User: What surface does this nanobody cover on its target, a Herbaspirillum polyketide cyclase/dehydrase/lipid transport protein?

Target: MSAPLPVLVLHVTLPVAAAQAYAFLADPRNMAQWASGLGQGLTQEGGAWVAEGETGKVSIRFAEPNPYGVLDHEVTLPGGARVAVPMRVVANGDAASELTFILFRQPGMDDKKFAEDAQWVMHDLQALQRLLSPPADSAGQAAAPAP

Starting nanobody: QVQLQESGGGLVAAGGSLRLSCAASGNIFRLNVMGWYRQAPGKERELVASIAEGGTTKYADSVKGRFTISRDNAKNTVYLAMASLKPEDTAVYYCAAQDQYYAYRLYVSEKDYDYWGQGTQVTVSS

Model: It covers target loops around G37, T55 and M109, nearby strands, and a helix bearing K113 and W120, mostly through CDR3. Numbering is sequential along each chain, not an antibody scheme. All structures and binding outcomes here are computed, not measured.

User: Binder R30 has no steady contact, and Y101 rests against target Q106. After R30S and Y101P, how well does it bind?

Model: Less well, the prediction says, so the start remains the incumbent, our best design so far. No reliable pose emerges. Losing the ring or constraining the backbone may hurt, but neither mutation is isolated.

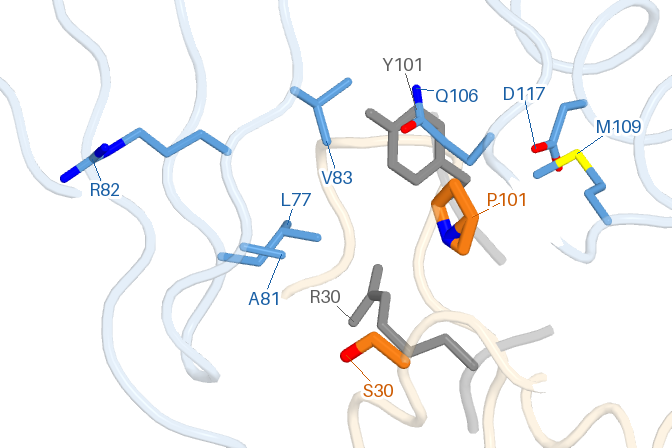
Y101P and R30S near target L77, V83 and Q106, with old side chains gray, new ones orange and target residues blue. These views use one predicted model apiece and draw its polar contacts as dashes; the text counts only contacts that most of the models share.

User: Binder F29 lies against target G108 and M109, while Y115 grazes target K113. Is F29R with Y115M a gain or a loss?

Model: Seemingly a large loss in predicted binding. The placement is uncertain, though arginine may be a poor substitute for a nonpolar ring beside methionine.

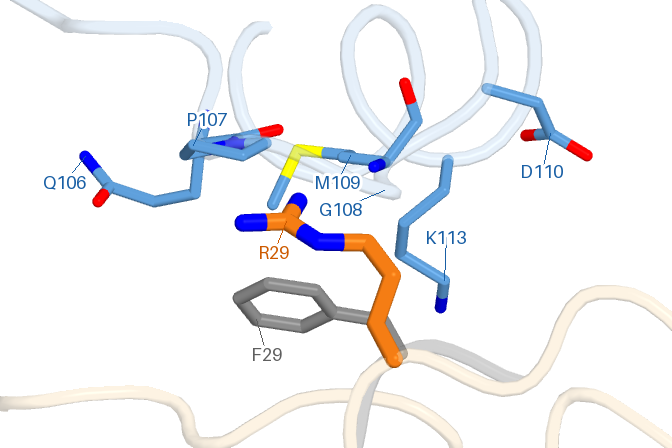
F29R laid onto the earlier pose, near target G108, M109 and K113.

User: Binder N27 brushes target D110, next to F29's patch. Should I expect N27L with F29I to boost binding?

Model: No, expect a steep decline, with no dependable pose. Keeping position 29 hydrophobic is apparently not enough in this pairing.

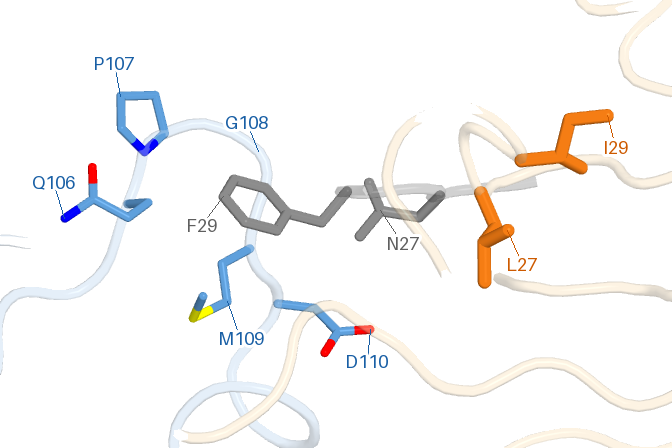
F29I and N27L laid onto the earlier pose, near target G108, M109 and D110.

User: Binder A52 sits against target T55, and K111 has no steady partner. How does the variant with A52G and K111R bind?

Model: It is predicted to bind better, and becomes the incumbent. G52 only skims target T55 and R111 still has no steady partner, so the contacts don't explain the gain.

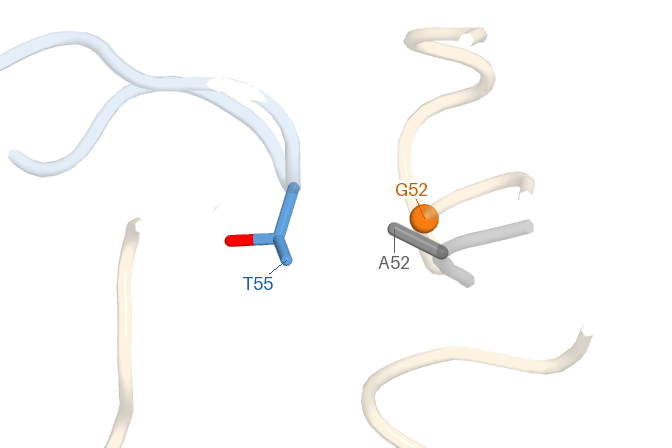
A52G beside target T55.

User: Binder A103 touches target W120. Binder L106 meets target L38, A51, E52 and V58, while its backbone hydrogen-bonds to G37, E54 and T55. Is A103P with L106A a gain or a loss?

Model: A predicted gain, and both carry forward. P103 lies against target V75 and V83. A106 gives up target L38 but keeps the backbone bonds, and binder Y102 gains a hydrogen bond to target S36. Proline may steady the loop, and position 106 may matter mainly for its backbone, but the credit can't be divided.

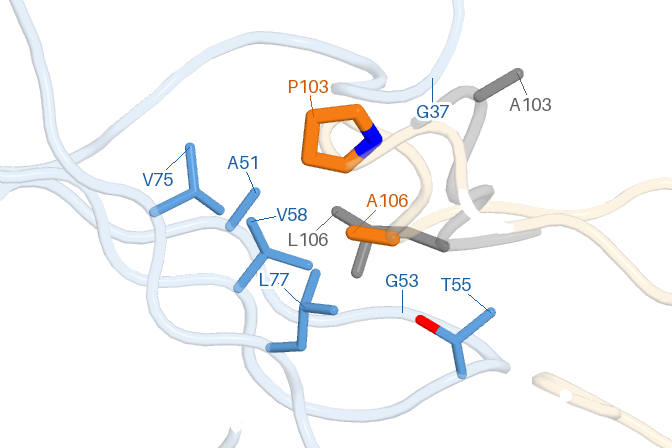
L106A and A103P near target G37, A51, T55, V58 and V75.

User: Should I expect Y102I, Y104T and Y107L together to boost binding?

Model: Binder Y102 hydrogen-bonds to target S36, D117 and D124 and leans on W120 and V121. Y104 now fills a pocket of target M31, A35, L38, I60, V75 and F101, bonding to H73. Y107 follows target G37 to G39, E52 and G53.

Expect a sharp decline. The pose shifts: I102 retains contact with target D117 and W120, T104 makes only glancing contacts, and L107's backbone bonds to target T55. Binder K58 loses its salt bridge to target E54. The smaller side chains probably cannot fill the space the rings occupy.

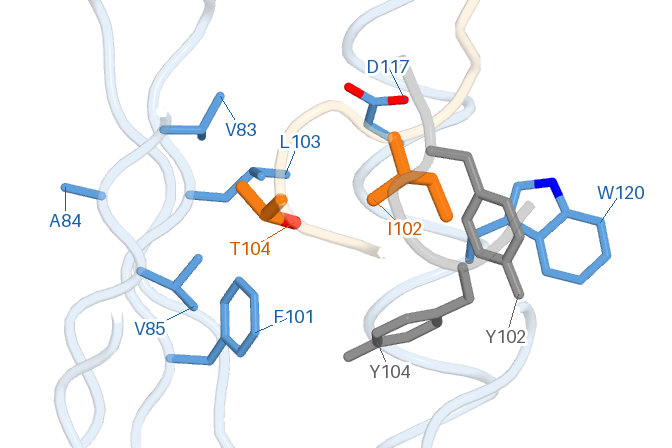
Y104T and Y102I near target V85, F101 and W120, with the old binder laid onto the new pose.

User: Binder F29 now touches target Q106, G108, M109 and K113, G52 skims target E54 and T55, and Y104 occupies the pocket. How is binding after F29D, G52A and Y104F?

Model: Probably far weaker, and the prediction settles on no pose. Losing the hydroxyl that can bond to target H73, or putting charge beside target M109, could each contribute.

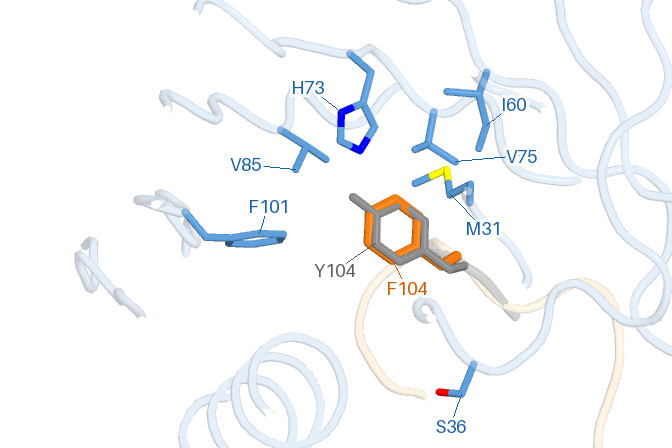
Y104F among target M31, I60, H73 and F101.

User: Binder E53 contacts target P78 and G79; Y101, target V83, Q106, M109 and D117; and A106, target A51, E52 and V58. Are E53Y, Y101L and A106E a gain or a loss?

Model: Seemingly a heavy loss, without a trustworthy modelled pose. Glutamate may fit badly in a snug site that accepts leucine and alanine, although the other mutations could be responsible.

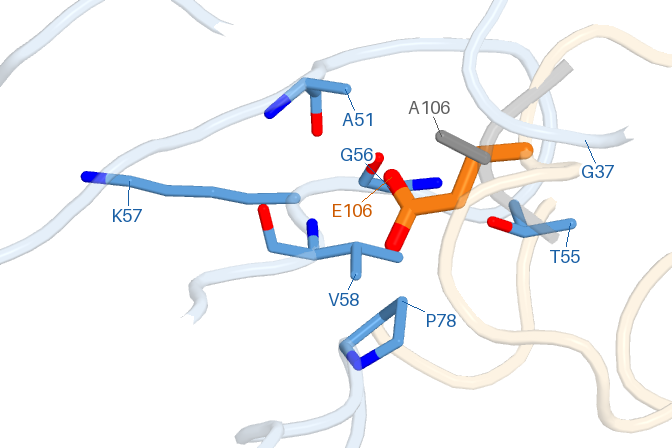
A106E laid onto the earlier pose, near target A51, T55 and V58.

User: Binder D99 forms a salt bridge with target K113, and Y102 spans target S36 and D124. Should D99H with Y102V boost binding?

Model: No, expect a large drop. The variant cannot be placed reliably, but it presumably sacrifices both the charge pair and tyrosine's reach.

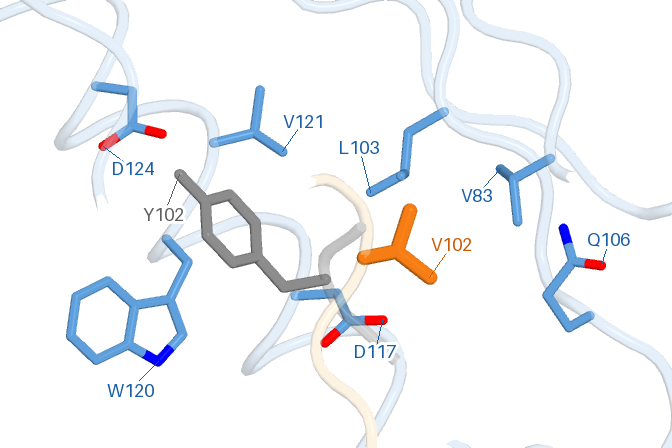
Y102V near target D117, W120, V121 and D124.

User: Binder G54 grazes target T55 and P78, Y102 bonds to target D124, and R105 lies against target G37 and W120. After G54R, Y102E and R105G, how well does it bind?

Model: Much less well, by prediction, with no clear pose. Glutamate may be repelled by target D117 and D124, and glycine may loosen the loop.

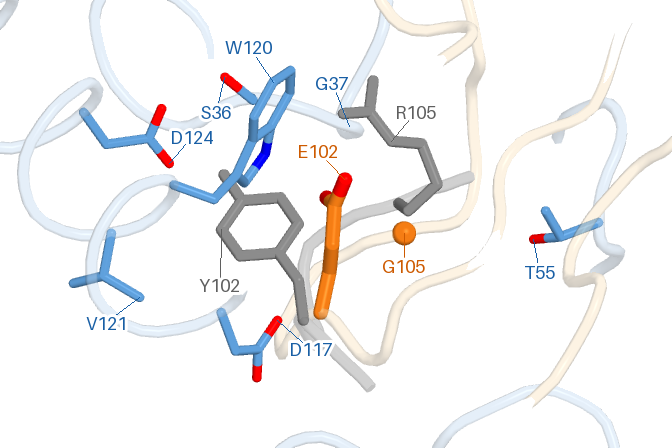
Y102E and R105G near target G37, D117, W120 and D124.

User: Binder Y101 nestles among target V83, Q106, M109 and D117, and V108's backbone bonds to target E54. Is Y101V with V108L a gain or a loss?

Model: A large predicted loss. L108 keeps that bond and adds contact with target T55, but V101 scarcely reaches target Q106, M109 and D117. Valine's shortness is the likelier cause.

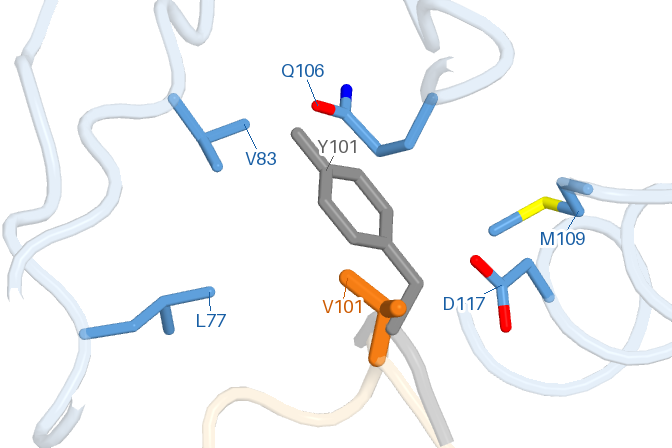
Y101V near target V83, Q106, M109 and D117.

User: With binder Y104 bonded to target H73, and R105 against target G37 and W120, should I expect a boost from Y104F and R105M?

Model: No, expect a major decline. F104 stays against target M31, L38, I60 and V75 but loses the H73 bond, while M105 keeps target W120 and loses G37. The pocket seems to want a polar tip on the ring, though methionine may share the blame.

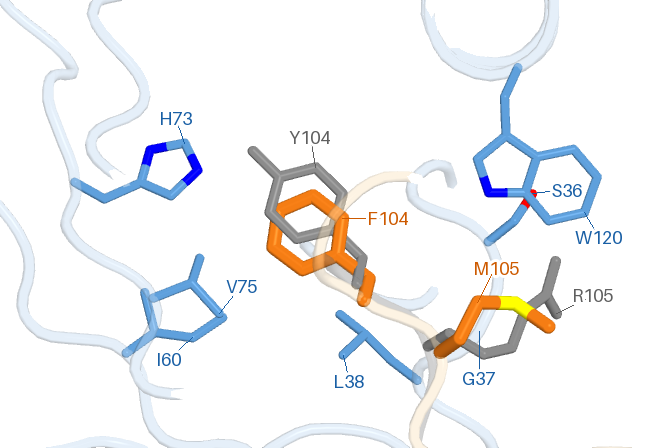
Y104F and R105M near target G37, I60, H73 and W120.

User: Binder F29 covers the patch around target M109, and R30 now touches target L77. How is binding after F29M and R30K?

Model: It is predicted to be far weaker. Neither new residue holds a steady contact, and binder N27 loses a hydrogen bond to target D110. These conservative-looking mutations may unseat CDR1.

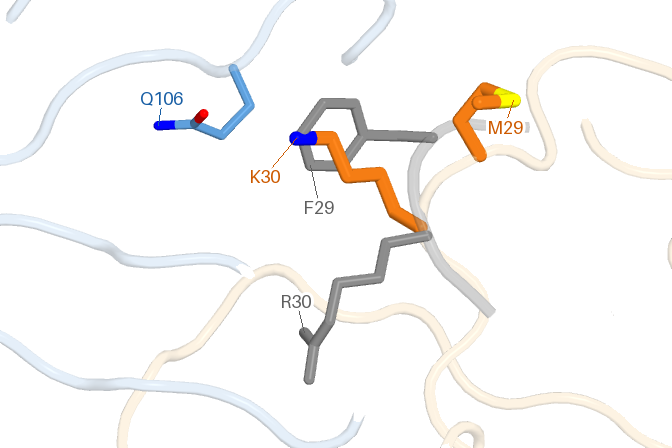
F29M and R30K with target Q106, the old binder laid onto the new pose.

User: Binder F29 covers that same patch, Q98 has no steady partner, and Y107 lies along target L38, G39 and G53, bonding to E52's backbone. Are F29V, Q98L and Y107F a gain or a loss?

Model: Seemingly a gain in predicted binding, making this variant the incumbent. V29 touches only target K113, and L98 has no steady contact. F107 keeps the packing and a backbone bond to target G37 but drops the E52 bond, suggesting this hydroxyl is dispensable. The contacts don't account for the improvement.

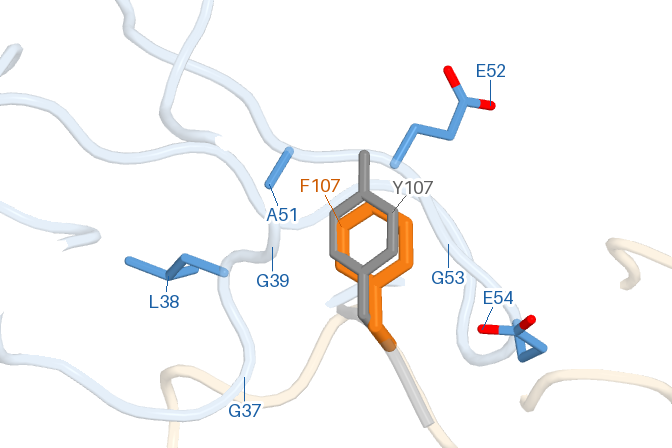
Y107F beside target L38, G39, E52 and G53.

User: Binder R30 touches target L77, Y104 fills the pocket, and F107 covers target L38, G39, E52 and G53. Should R30S, Y104N and F107T boost binding?

Model: No, expect a severe decline. S30 loses contact, N104 reaches only target V75 and L77, and T107 keeps just target G39 and the G37 bond. Small polar residues probably leave the nonpolar surfaces poorly covered.

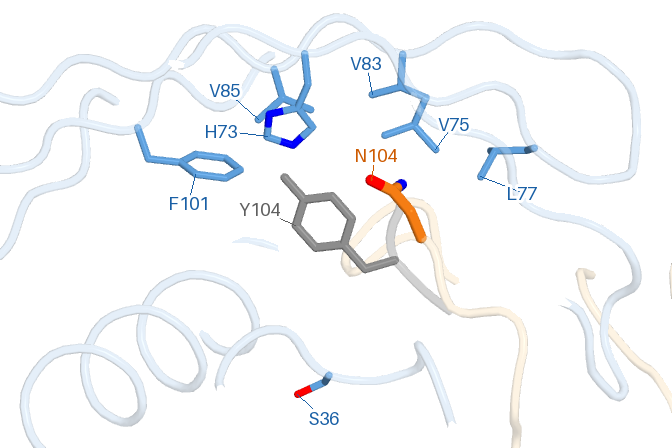
Y104N near target H73, V75, L77 and F101.

User: Which design is best overall?

Model: The one carrying F29V, A52G, Q98L, A103P, L106A, Y107F and K111R. It is predicted to bind far better than the start, with a confidently modelled interface.

Final nanobody: QVQLQESGGGLVAAGGSLRLSCAASGNIVRLNVMGWYRQAPGKERELVASIGEGGTTKYADSVKGRFTISRDNAKNTVYLAMASLKPEDTAVYYCAALDQYYPYRAFVSERDYDYWGQGTQVTVSS

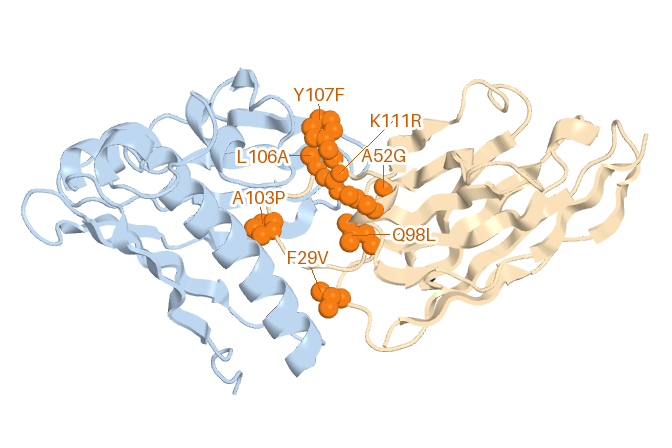
The final complex, with the target pale blue, the binder pale orange and side chains that differ from the start as orange spheres.

User: What does this target want from a binder?

Model: The predictions favor an aromatic CDR3: Y104 filling the pocket and bonding to target H73, Y102 linking target S36 to the helix, and Y101 reaching target Q106 and M109. Binder position 107 suits a ring, with or without a hydroxyl, 103 accepts proline, and 106 can be small. The backbone of binder residues 105 to 108 bonds to target G37, E54 and T55, while binder D99 and K58 pair with target K113 and E54.

The predictions disfavor variants that shrink those rings, remove the hydroxyl at binder position 104, or put charge at 29, 102 or 106. Position 29 follows no simple rule, since valine appears in a gain but isoleucine and methionine in losses. Every variant combines mutations, so each single-position preference remains an inference.